A surface that mixes oily side chains, exposed backbone and charged groups poses a chemical problem: a binder must cover the oily parts while leaving buried polar groups with partners. Here that surface belongs to a GFA family protein from Pseudomonadota, and the binder is a 71-residue minibinder. All structures and outcomes below are predicted by computation, and none has been measured.

Target sequence: MFMNAKYSGRCLCGEISYSVDIEPVFTGNCHCKNCQRSSGGAFIPAMLFPEKNVVVSGAVKYYESQADSGNIHKRGFCPNCGSQLFARFGHMPGVLGIKAGTLDDASNYVPTMDFHVGSAAPWDFMNPELPSDSDDAQPFAPADRLQRASPAFAVG

Starting binder: QFSFPVEKVLRLLREGKAKRVTLKPHYVEDEGKEYMYATVVFEDKGPIKFLRVENEEEYERLKKAVEELLQ

Modelled complex:
């Protein structure tokens, strides 16, 4: 199991761990205010995966809240140490977000963009080479919006 | 004619934001149902959009609309 995992990680105390053998369907840094409050940091580095591809060990507790868009957002954390690891989104059934700060190997996280940057704190210094989106909506959409992935089709 | 998330992406294309776009679909199962998502990469330092598509038919129509807008 662990020898072939593309990604693995754990909470601070180690009681919760995960592994996944595929690439994420999306990666990016969420700078929205809810991500700031829930993490205590400037942003959440997020990897999105189909939940069925993620093997989770340990008893994760979820905190449910309503995003500014009205979407139900569930944040998964370790009840022993408080580490935040996961997110589920009401408008993205079957998609699990993994917070890249929990990775065993931090170099495996490659963000593709910064989003909700209009909500970013003035001390939040971002890589100017990353594409950015200043839209203050949740990155994964209000009720009438955005959720998707595979295989590639290019035109141009 | 398109769902709102798809229409939003098409508006960005009409505004001339990119000369090249790559689309990649994703299929995700939850509670016995299959859901379809797409990644839309606006090349040349543009944004990356991750969006839900209603079904295969909408995805195929999106591909065709992108081809027409970027020809």
């Amino acid at each position: 199991m662990f020898m072939n995992a593309k990604y693995s990680g754990r909470c601070l105390c180690g009681e919760i761990s995960y592994s996944v053998d595929i690439e994420p369907v999306f990666t990016g840094n969420c700078h929205c205010k809810n991500c700031q409050r829930s993490s205590g940091g400037a942003f959440i580095p997020a990897m999105l995966f189909p939940e069925k591809n993620v093997v989770v060990s340990g008893a994760v507790k979820y905190y449910e809240s309503q995003a500014d868009s009205g979407n139900i957002h569930k944040r998964g954390f370790c009840p022993n140490c408080g580490s935040q690891l996961f997110a589920r989104f009401g408008h993205m059934p079957g998609v699990l977000g993994i917070k890249a700060g929990t990775l065993d190997d931090a170099s495996n996280y490659v963000p593709t963009m910064d989003f909700h940057v209009g909500s970013a704190a003035p001390w939040d210094f971002m890589n100017p080479e990353l594409p950015s989106d200043s839209d203050d909506a949740q990155p994964f959409a209000p009720a009438d919006r955005l959720q998707r992935a595979s295989p590639a089709f290019a035109v141009g | 004619q398109f769902s709102f998330p798809v229409e939003k992406v098409l508006r960005l294309l009409r505004e001339g934001k990119a000369k090249r776009v790559t689309l990649k679909p994703h299929y995700v199962e939850d509670e016995g149902k299959e859901y379809m998502y797409a990644t839309v990469v606006f090349e040349d330092k543009g944004p990356i959009k991750f969006l839900r598509v209603e079904n295969e038919e909408e995805y195929e129509r999106l591909k065709k609309a992108v081809e027409e807008l970027l020809q």

Each candidate mutates the binder and is compared with the best design so far, initially the starting one. Residues are the binder's unless marked as the target's.

## Candidate 1

Phe4, in a loop, has no steady target contact, while Ile48, in the third strand, rests against target Phe26 and Thr112. Are phenylalanine 4 to glutamate and isoleucine 48 to tryptophan predicted to strengthen or weaken binding?

Result: Neither; predicted binding stays about the same, and the starting design stands. The binder shifts, Glu4 stays unengaged, and Trp48 keeps only target Thr112. Extra bulk seems to buy nothing here.

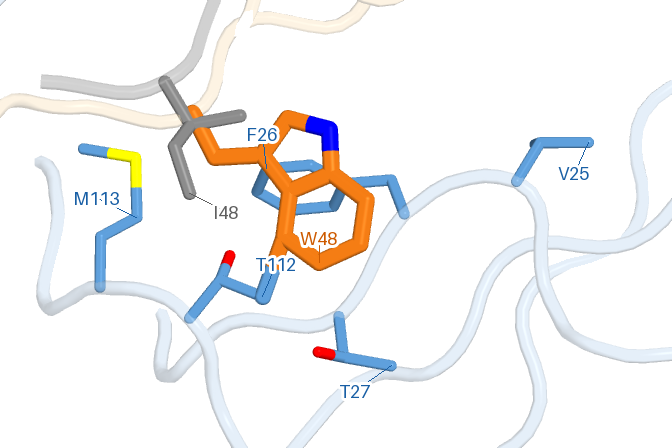
Isoleucine 48 to tryptophan near target Phe26 and Thr112, with the old side chain gray, the new one orange and target residues blue. The close-ups each come from a single predicted structure, whose polar contacts are dashed; only those that persist from model to model count as bonds in the text.

## Candidate 2

Glu29, in the first strand, forms a salt bridge with target Lys52, and loop residue Lys45 grazes target Pro131. How is predicted binding affected by glutamate 29 to isoleucine and lysine 45 to proline?

Result: Very negatively, with no reliable placement on the target. Isoleucine cannot pair with a charge, and proline restricts the backbone; either could contribute.

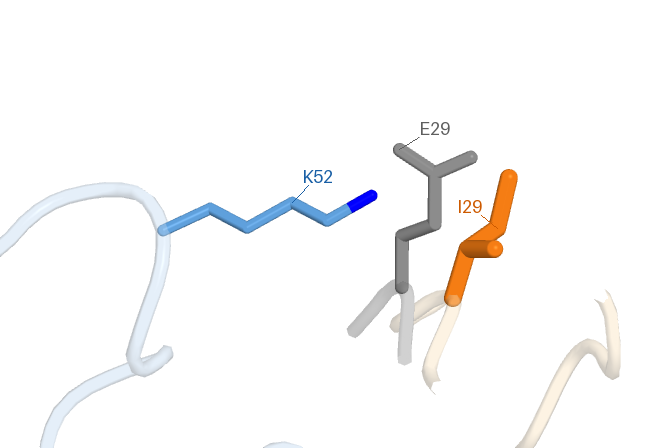
Glutamate 29 to isoleucine beside target Lys52.

## Candidate 3

Neither Lys24, in the first strand, nor Met36, in the second, steadily touches the target. Do lysine 24 to arginine and methionine 36 to isoleucine help or harm predicted binding?

Result: They harm it greatly, leaving the binder's position uncertain. The contacts do not explain why such mild-looking mutations cost so much.

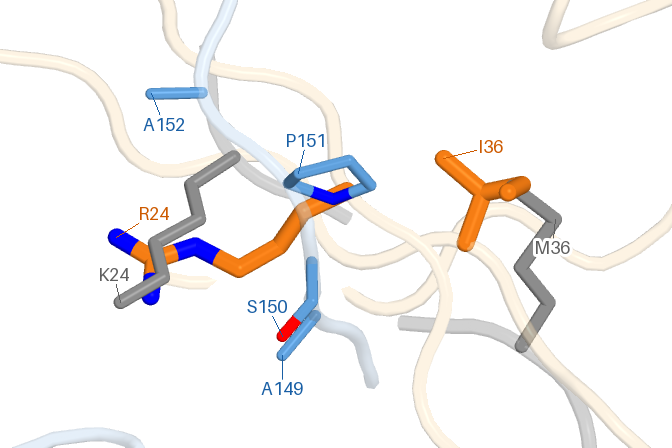
Lysine 24 to arginine and methionine 36 to isoleucine, laid onto the earlier pose near target Ala149 to Ala152.

## Candidate 4

Val28, in the first strand, lies against target Pro50 and Gly94; Glu68, in the second helix, has no steady contact. Would valine 28 to isoleucine and glutamate 68 to lysine be worth keeping?

Result: Yes, predicted binding improves, and this becomes the best design so far. The binder sits differently, with Ile28 meeting the same partners and Lys68 unengaged. An extra carbon may fill the contact better, but neither mutation is tested alone.

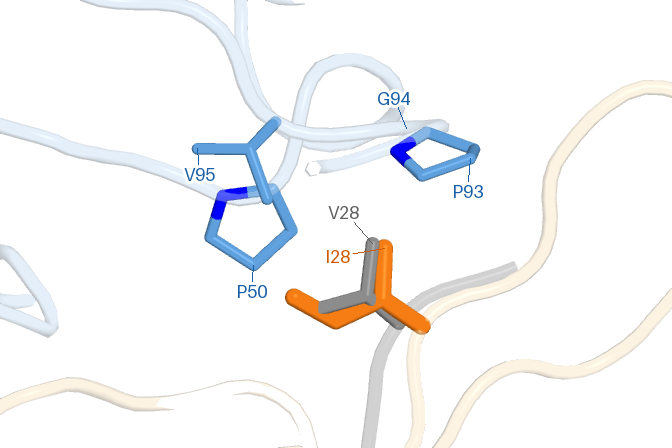
Valine 28 to isoleucine beside target Pro50 and Gly94.

## Candidate 5

In the third strand, Pro47 touches target Met113, and Ile48 touches target Phe26 and Thr112. Are proline 47 to arginine and isoleucine 48 to threonine predicted to strengthen or weaken binding?

Result: They are predicted to weaken it severely, and no dependable arrangement emerges. Arginine may be poorly suited to a nonpolar contact with methionine, though threonine's share is unknown.

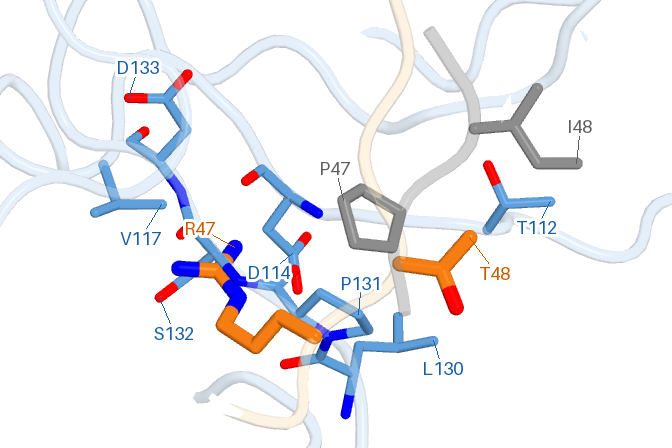
Proline 47 to arginine and isoleucine 48 to threonine, laid onto the earlier pose near target Thr112, Pro131 and Asp133.

## Candidate 6

Lys8, in the first helix, has no steady contact, and Tyr35, in the second strand, leans on target Pro93. What do lysine 8 to histidine and tyrosine 35 to methionine do to predicted binding?

Result: Very little, so neither is kept. The binder shifts: His8 reaches target Ala137, Met35 retains target Pro93, and Asp30 gains a hydrogen bond to the backbone of target Gly94. Position 35 may not need a ring.

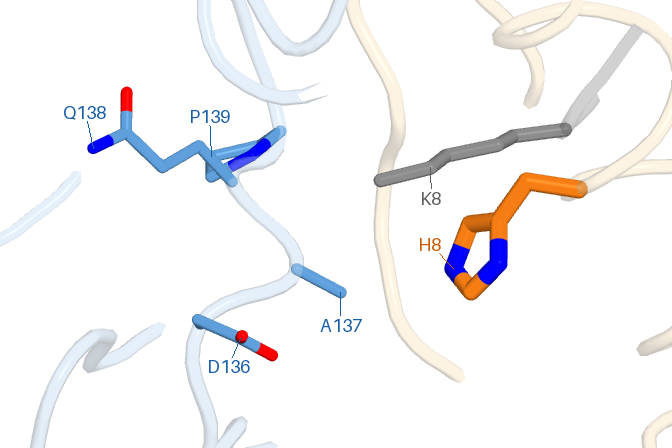
Lysine 8 to histidine near target Ala137.

## Candidate 7

Pro47 still meets target Met113, and Ile48 target Phe26 and Thr112. Do proline 47 to methionine and isoleucine 48 to serine help or harm predicted binding?

Result: They help, and both enter the best design so far. In a shifted pose, Met47 spans target Met113 and Pro131, Ser48 hydrogen-bonds to target Thr112, and Lys49 gains contact with target Met113. A flexible nonpolar chain beside a small hydroxyl plausibly suits this mixed patch, though the credit cannot be divided.

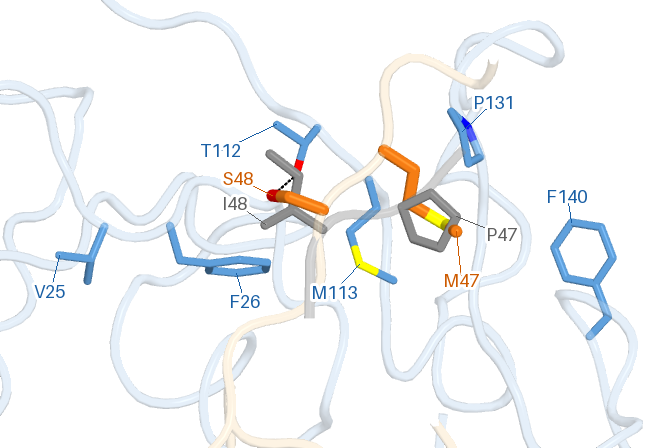
Proline 47 to methionine and isoleucine 48 to serine near target Thr112, Met113 and Pro131.

## Candidate 8

The backbone of terminal Gln1 hydrogen-bonds to target His116, and Ile28 covers target Pro50 and Gly94. Would glutamine 1 to isoleucine and isoleucine 28 to alanine be worth adopting?

Result: No, predicted binding declines. The binder shifts, Ile1 only brushes the target, and Ala28 seems too short to reach target Pro50. Asp30 also loses target Gly94, and a new contact between Arg52 and target Pro93 apparently does not compensate.

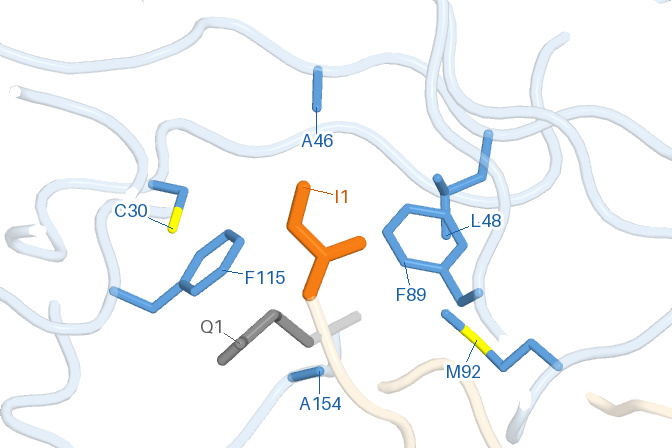
Glutamine 1 to isoleucine near target Phe89, Met92 and Phe115.

## Candidate 9

Glu29 pairs with target Lys52, while Phe50, in the third strand, nestles among target Val25, Phe26, Leu48, Met92 and Val95. Are glutamate 29 to isoleucine and phenylalanine 50 to leucine predicted to strengthen or weaken binding?

Result: They are predicted to weaken it. The salt bridge disappears, and Leu50 misses target Leu48 and Val95, probably underfilling this oily patch. Both losses may matter.

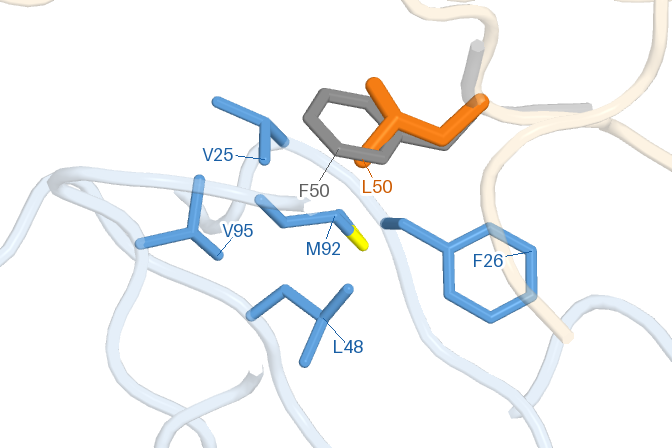
Phenylalanine 50 to leucine among target Val25, Phe26, Leu48, Met92 and Val95.

## Candidate 10

Lys8 lacks a steady partner, and Phe50 occupies the oily patch. How does predicted binding respond to lysine 8 to isoleucine and phenylalanine 50 to methionine?

Result: Negatively. Ile8 gains target Ala137 and Pro139, but Met50, like leucine, loses target Leu48 and Val95. The repetition suggests that a nonpolar chain cannot replace the broad, flat ring.

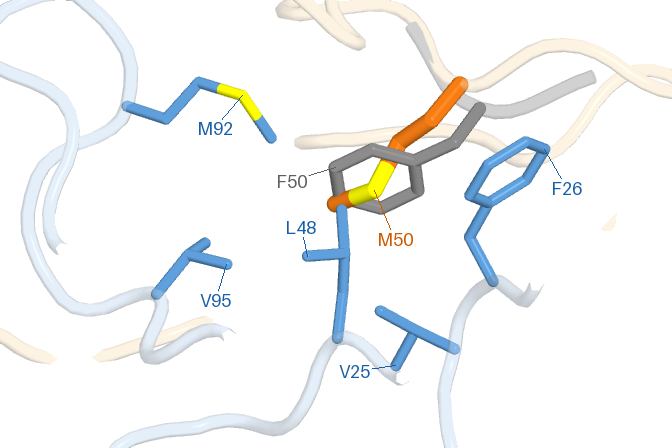
Phenylalanine 50 to methionine among target Val25, Phe26, Leu48, Met92 and Val95.

## Candidate 11

Met47 lies against target Met113 and Pro131, and Phe50 against the oily patch. Do methionine 47 to glycine and phenylalanine 50 to proline help or harm predicted binding?

Result: They harm it badly. Gly47 only skims the target, and Pro50 keeps just target Phe26. Much nonpolar contact is gone, and both replacements may also unsettle the strand.

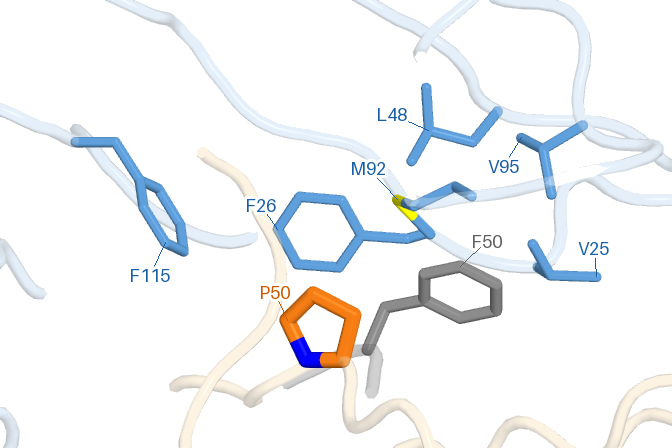
Phenylalanine 50 to proline near target Val25, Phe26, Leu48 and Met92.

## Candidate 12

Phe2, in the terminal loop, is surrounded by target Phe26, Cys30, Ala46, Leu48, Phe89, Met92 and Phe115; Met47 touches target Met113 and Pro131. Would phenylalanine 2 to leucine and methionine 47 to arginine be worth keeping?

Result: No, predicted binding falls steeply. The binder takes a different position, and neither new residue holds a steady contact. Phe2 looks like an anchor, but arginine at 47 also accompanies the large loss in candidate 5, so either may be responsible.

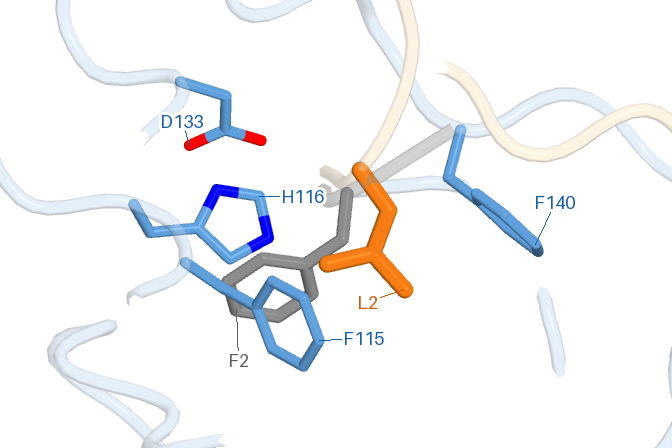
Phenylalanine 2 to leucine near target Phe115 and His116, with the old binder laid onto the new pose.

## Candidate 13

Lys45 makes glancing contact with target Pro131, and Phe50 sits in the oily patch. Are lysine 45 to arginine and phenylalanine 50 to tryptophan predicted to strengthen or weaken binding?

Result: They are predicted to weaken it sharply. Arg45 remains marginal, Trp50 loses target Met92 and Val95, and Thr39 loses its hydrogen bond to the backbone of target Val25. The larger ring may pry the neighboring strand away from the target.

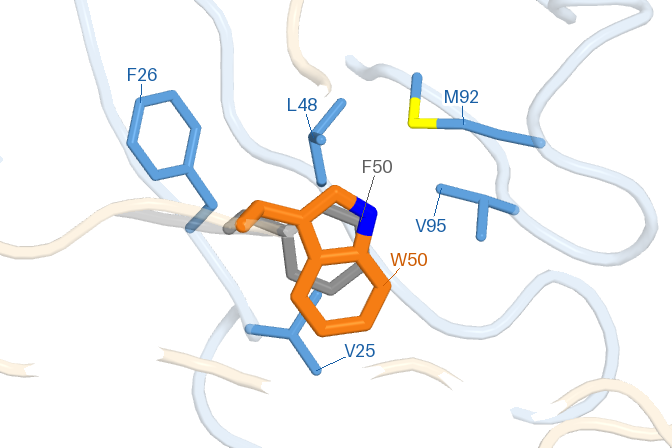
Phenylalanine 50 to tryptophan among target Val25, Phe26, Leu48, Met92 and Val95.

## Candidate 14

Ile28 covers target Pro50 and Gly94, and Glu29 pairs with target Lys52. How is predicted binding affected by isoleucine 28 to glutamate and glutamate 29 to lysine?

Result: Very negatively, with no trustworthy pose. A charge at a nonpolar contact and a lysine facing another lysine are both plausible causes.

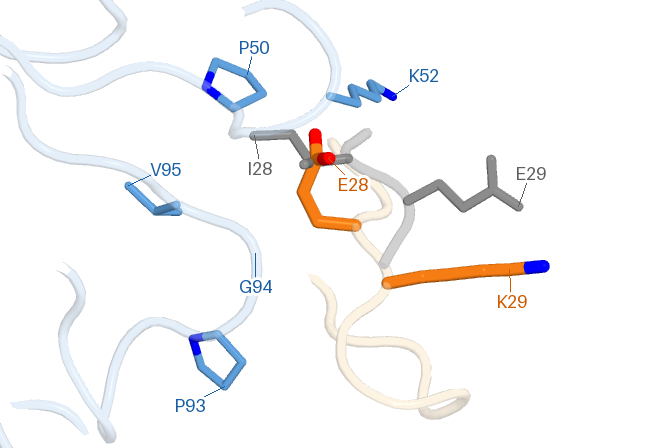
Isoleucine 28 to glutamate and glutamate 29 to lysine near target Pro50, Lys52 and Gly94.

## Candidate 15

Ile28 touches target Pro50 and Gly94. Tyr37, in the second strand, rests on target Met92 and Val95 and hydrogen-bonds to the backbone of target Pro93. Do isoleucine 28 to valine and tyrosine 37 to asparagine help or harm predicted binding?

Result: They harm it greatly, and the binder cannot be reliably placed. The starting design accommodates Val28, so suspicion falls on asparagine, which lacks tyrosine's reach and ring.

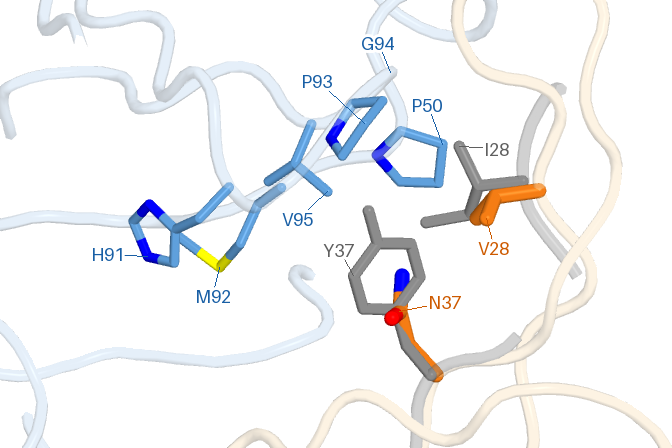
Isoleucine 28 to valine and tyrosine 37 to asparagine, laid onto the earlier pose near target Pro50, Met92, Pro93 and Val95.

## Candidate 16

Tyr27, in the first strand, has no steady contact; Lys49, in the third, touches target Met113 and forms a salt bridge with target Asp133. Would tyrosine 27 to leucine and lysine 49 to leucine be worth adopting?

Result: Yes, predicted binding improves, and both join the best design so far. The contacts do not explain the gain: Leu27 stays unengaged, Leu49 only brushes target Phe26 and Met113, the salt bridge is gone, and Phe50 loses target Val95.

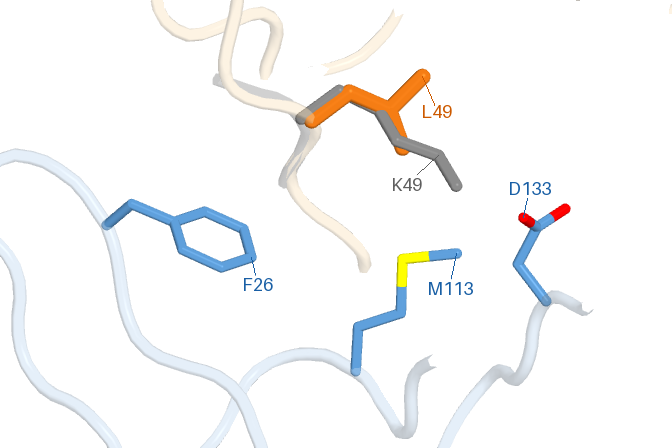
Lysine 49 to leucine near target Phe26, Met113 and Asp133.

## Candidate 17

Phe4 now lies against target Met113, Phe115 and Asp133, and Asp30, in the first strand, against target Pro93 and Gly94. Are phenylalanine 4 to leucine and aspartate 30 to serine predicted to strengthen or weaken binding?

Result: They are predicted to weaken it. The binder shifts, Leu4 has no steady contact, and Ser30 keeps only target Pro93. Both smaller side chains may lack reach. Unlike in candidate 1, Phe4 has contacts to lose.

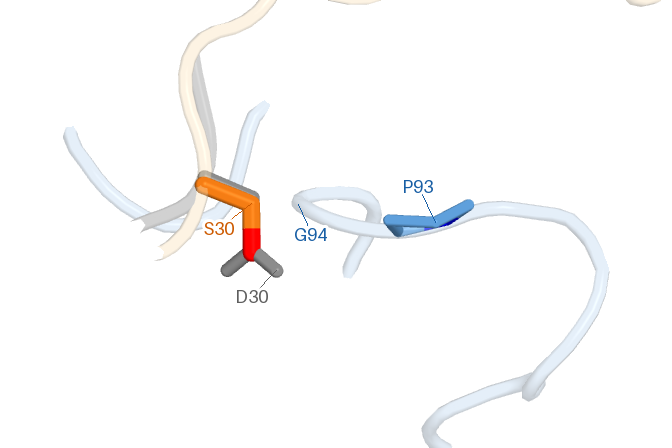
Aspartate 30 to serine beside target Pro93 and Gly94.

## Candidate 18

Neither Leu12, in the first helix, nor Pro25, in the first strand, steadily touches the target. What do leucine 12 to isoleucine and proline 25 to valine do to predicted binding?

Result: They improve it, and both enter the best design so far. Ile12 gains a nonpolar contact with target Pro139. The binder's Val25 remains unengaged but may suit a strand better than proline, so either mutation could contribute.

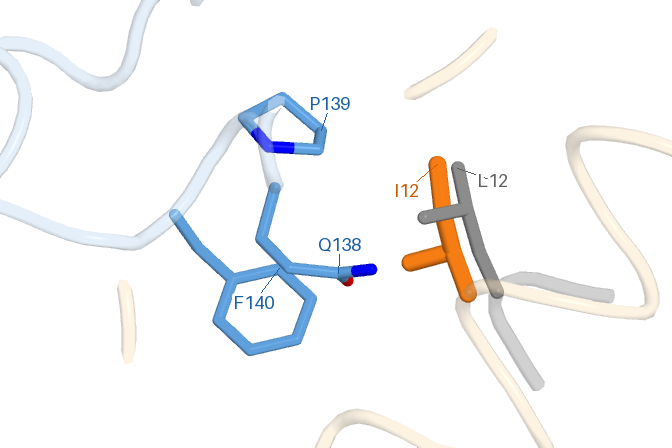
Leucine 12 to isoleucine near target Pro139.

## Candidate 19

Phe4 touches target Met113 and Asp133, and Asp30 target Pro93 and Gly94. Do phenylalanine 4 to proline and aspartate 30 to serine help or harm predicted binding?

Result: They harm it severely. The binder shifts, Pro4 merely grazes target Ser150, and Ser30 again keeps only target Pro93. Gln1 loses its hydrogen bond to target His116, and Phe2 loses target Cys30 and Ala46, despite gains by Ser48 and Phe50. Candidate 17 carries the same serine with a smaller loss, suggesting that proline distorts the terminal loop.

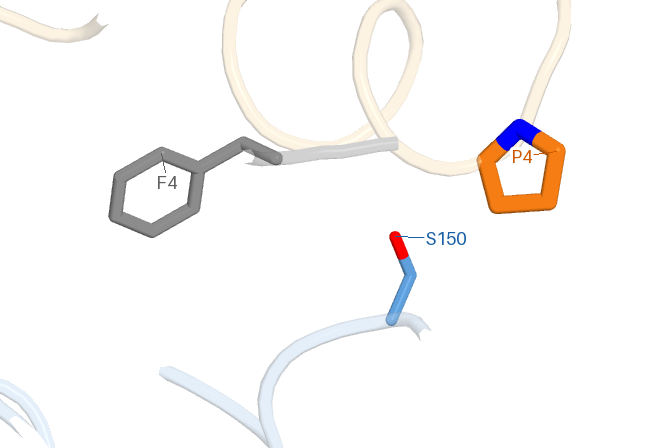
Phenylalanine 4 to proline near target Ser150, with the old binder laid onto the new pose.

## The final design

The overall best is candidate 18, which carries the mutations of candidates 4, 7, 16 and 18. It is predicted to bind far better than the starting design, with a confidently modelled interface.

Final binder: QFSFPVEKVLRILREGKAKRVTLKVHLIEDEGKEYMYATVVFEDKGMSLFLRVENEEEYERLKKAVEKLLQ

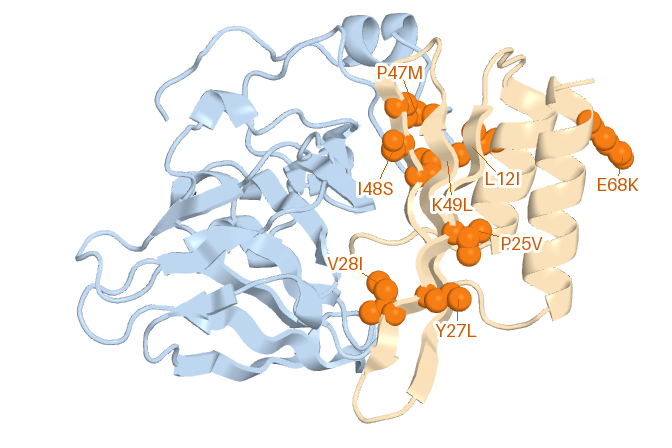
The final complex, with the target pale blue, the binder pale orange and side chains that differ from the start as orange spheres.

## What this target wants

The predictions favor two phenylalanines on the target's oily center: Phe2 against target Phe26, Cys30, Ala46, Leu48 and Phe89, and Phe50 against target Val25, Phe26, Leu48 and Met92. Every candidate replacing Phe50, whether with something smaller or larger, is predicted to bind less well.

Around these, they favor Tyr37 for its ring and its hydrogen bond to the backbone of target Pro93, and Thr39 for its bond to the backbone of target Val25. The favored designs also have isoleucine at 28 over target Pro50, an acid at 29, aspartate at 30, and a phenylalanine at 4 against target Met113. The third strand does best with flexible methionine at 47, small serine at 48 and leucine at 49, while isoleucine at 12 joins Met47 on target Pro139.

The predictions disfavor candidates that shrink the aromatic anchors, put a charge at 28 or 47, remove the acid at 29, or introduce proline at 4, 45 or 50. Because mutations always come in pairs, these preferences remain inferences.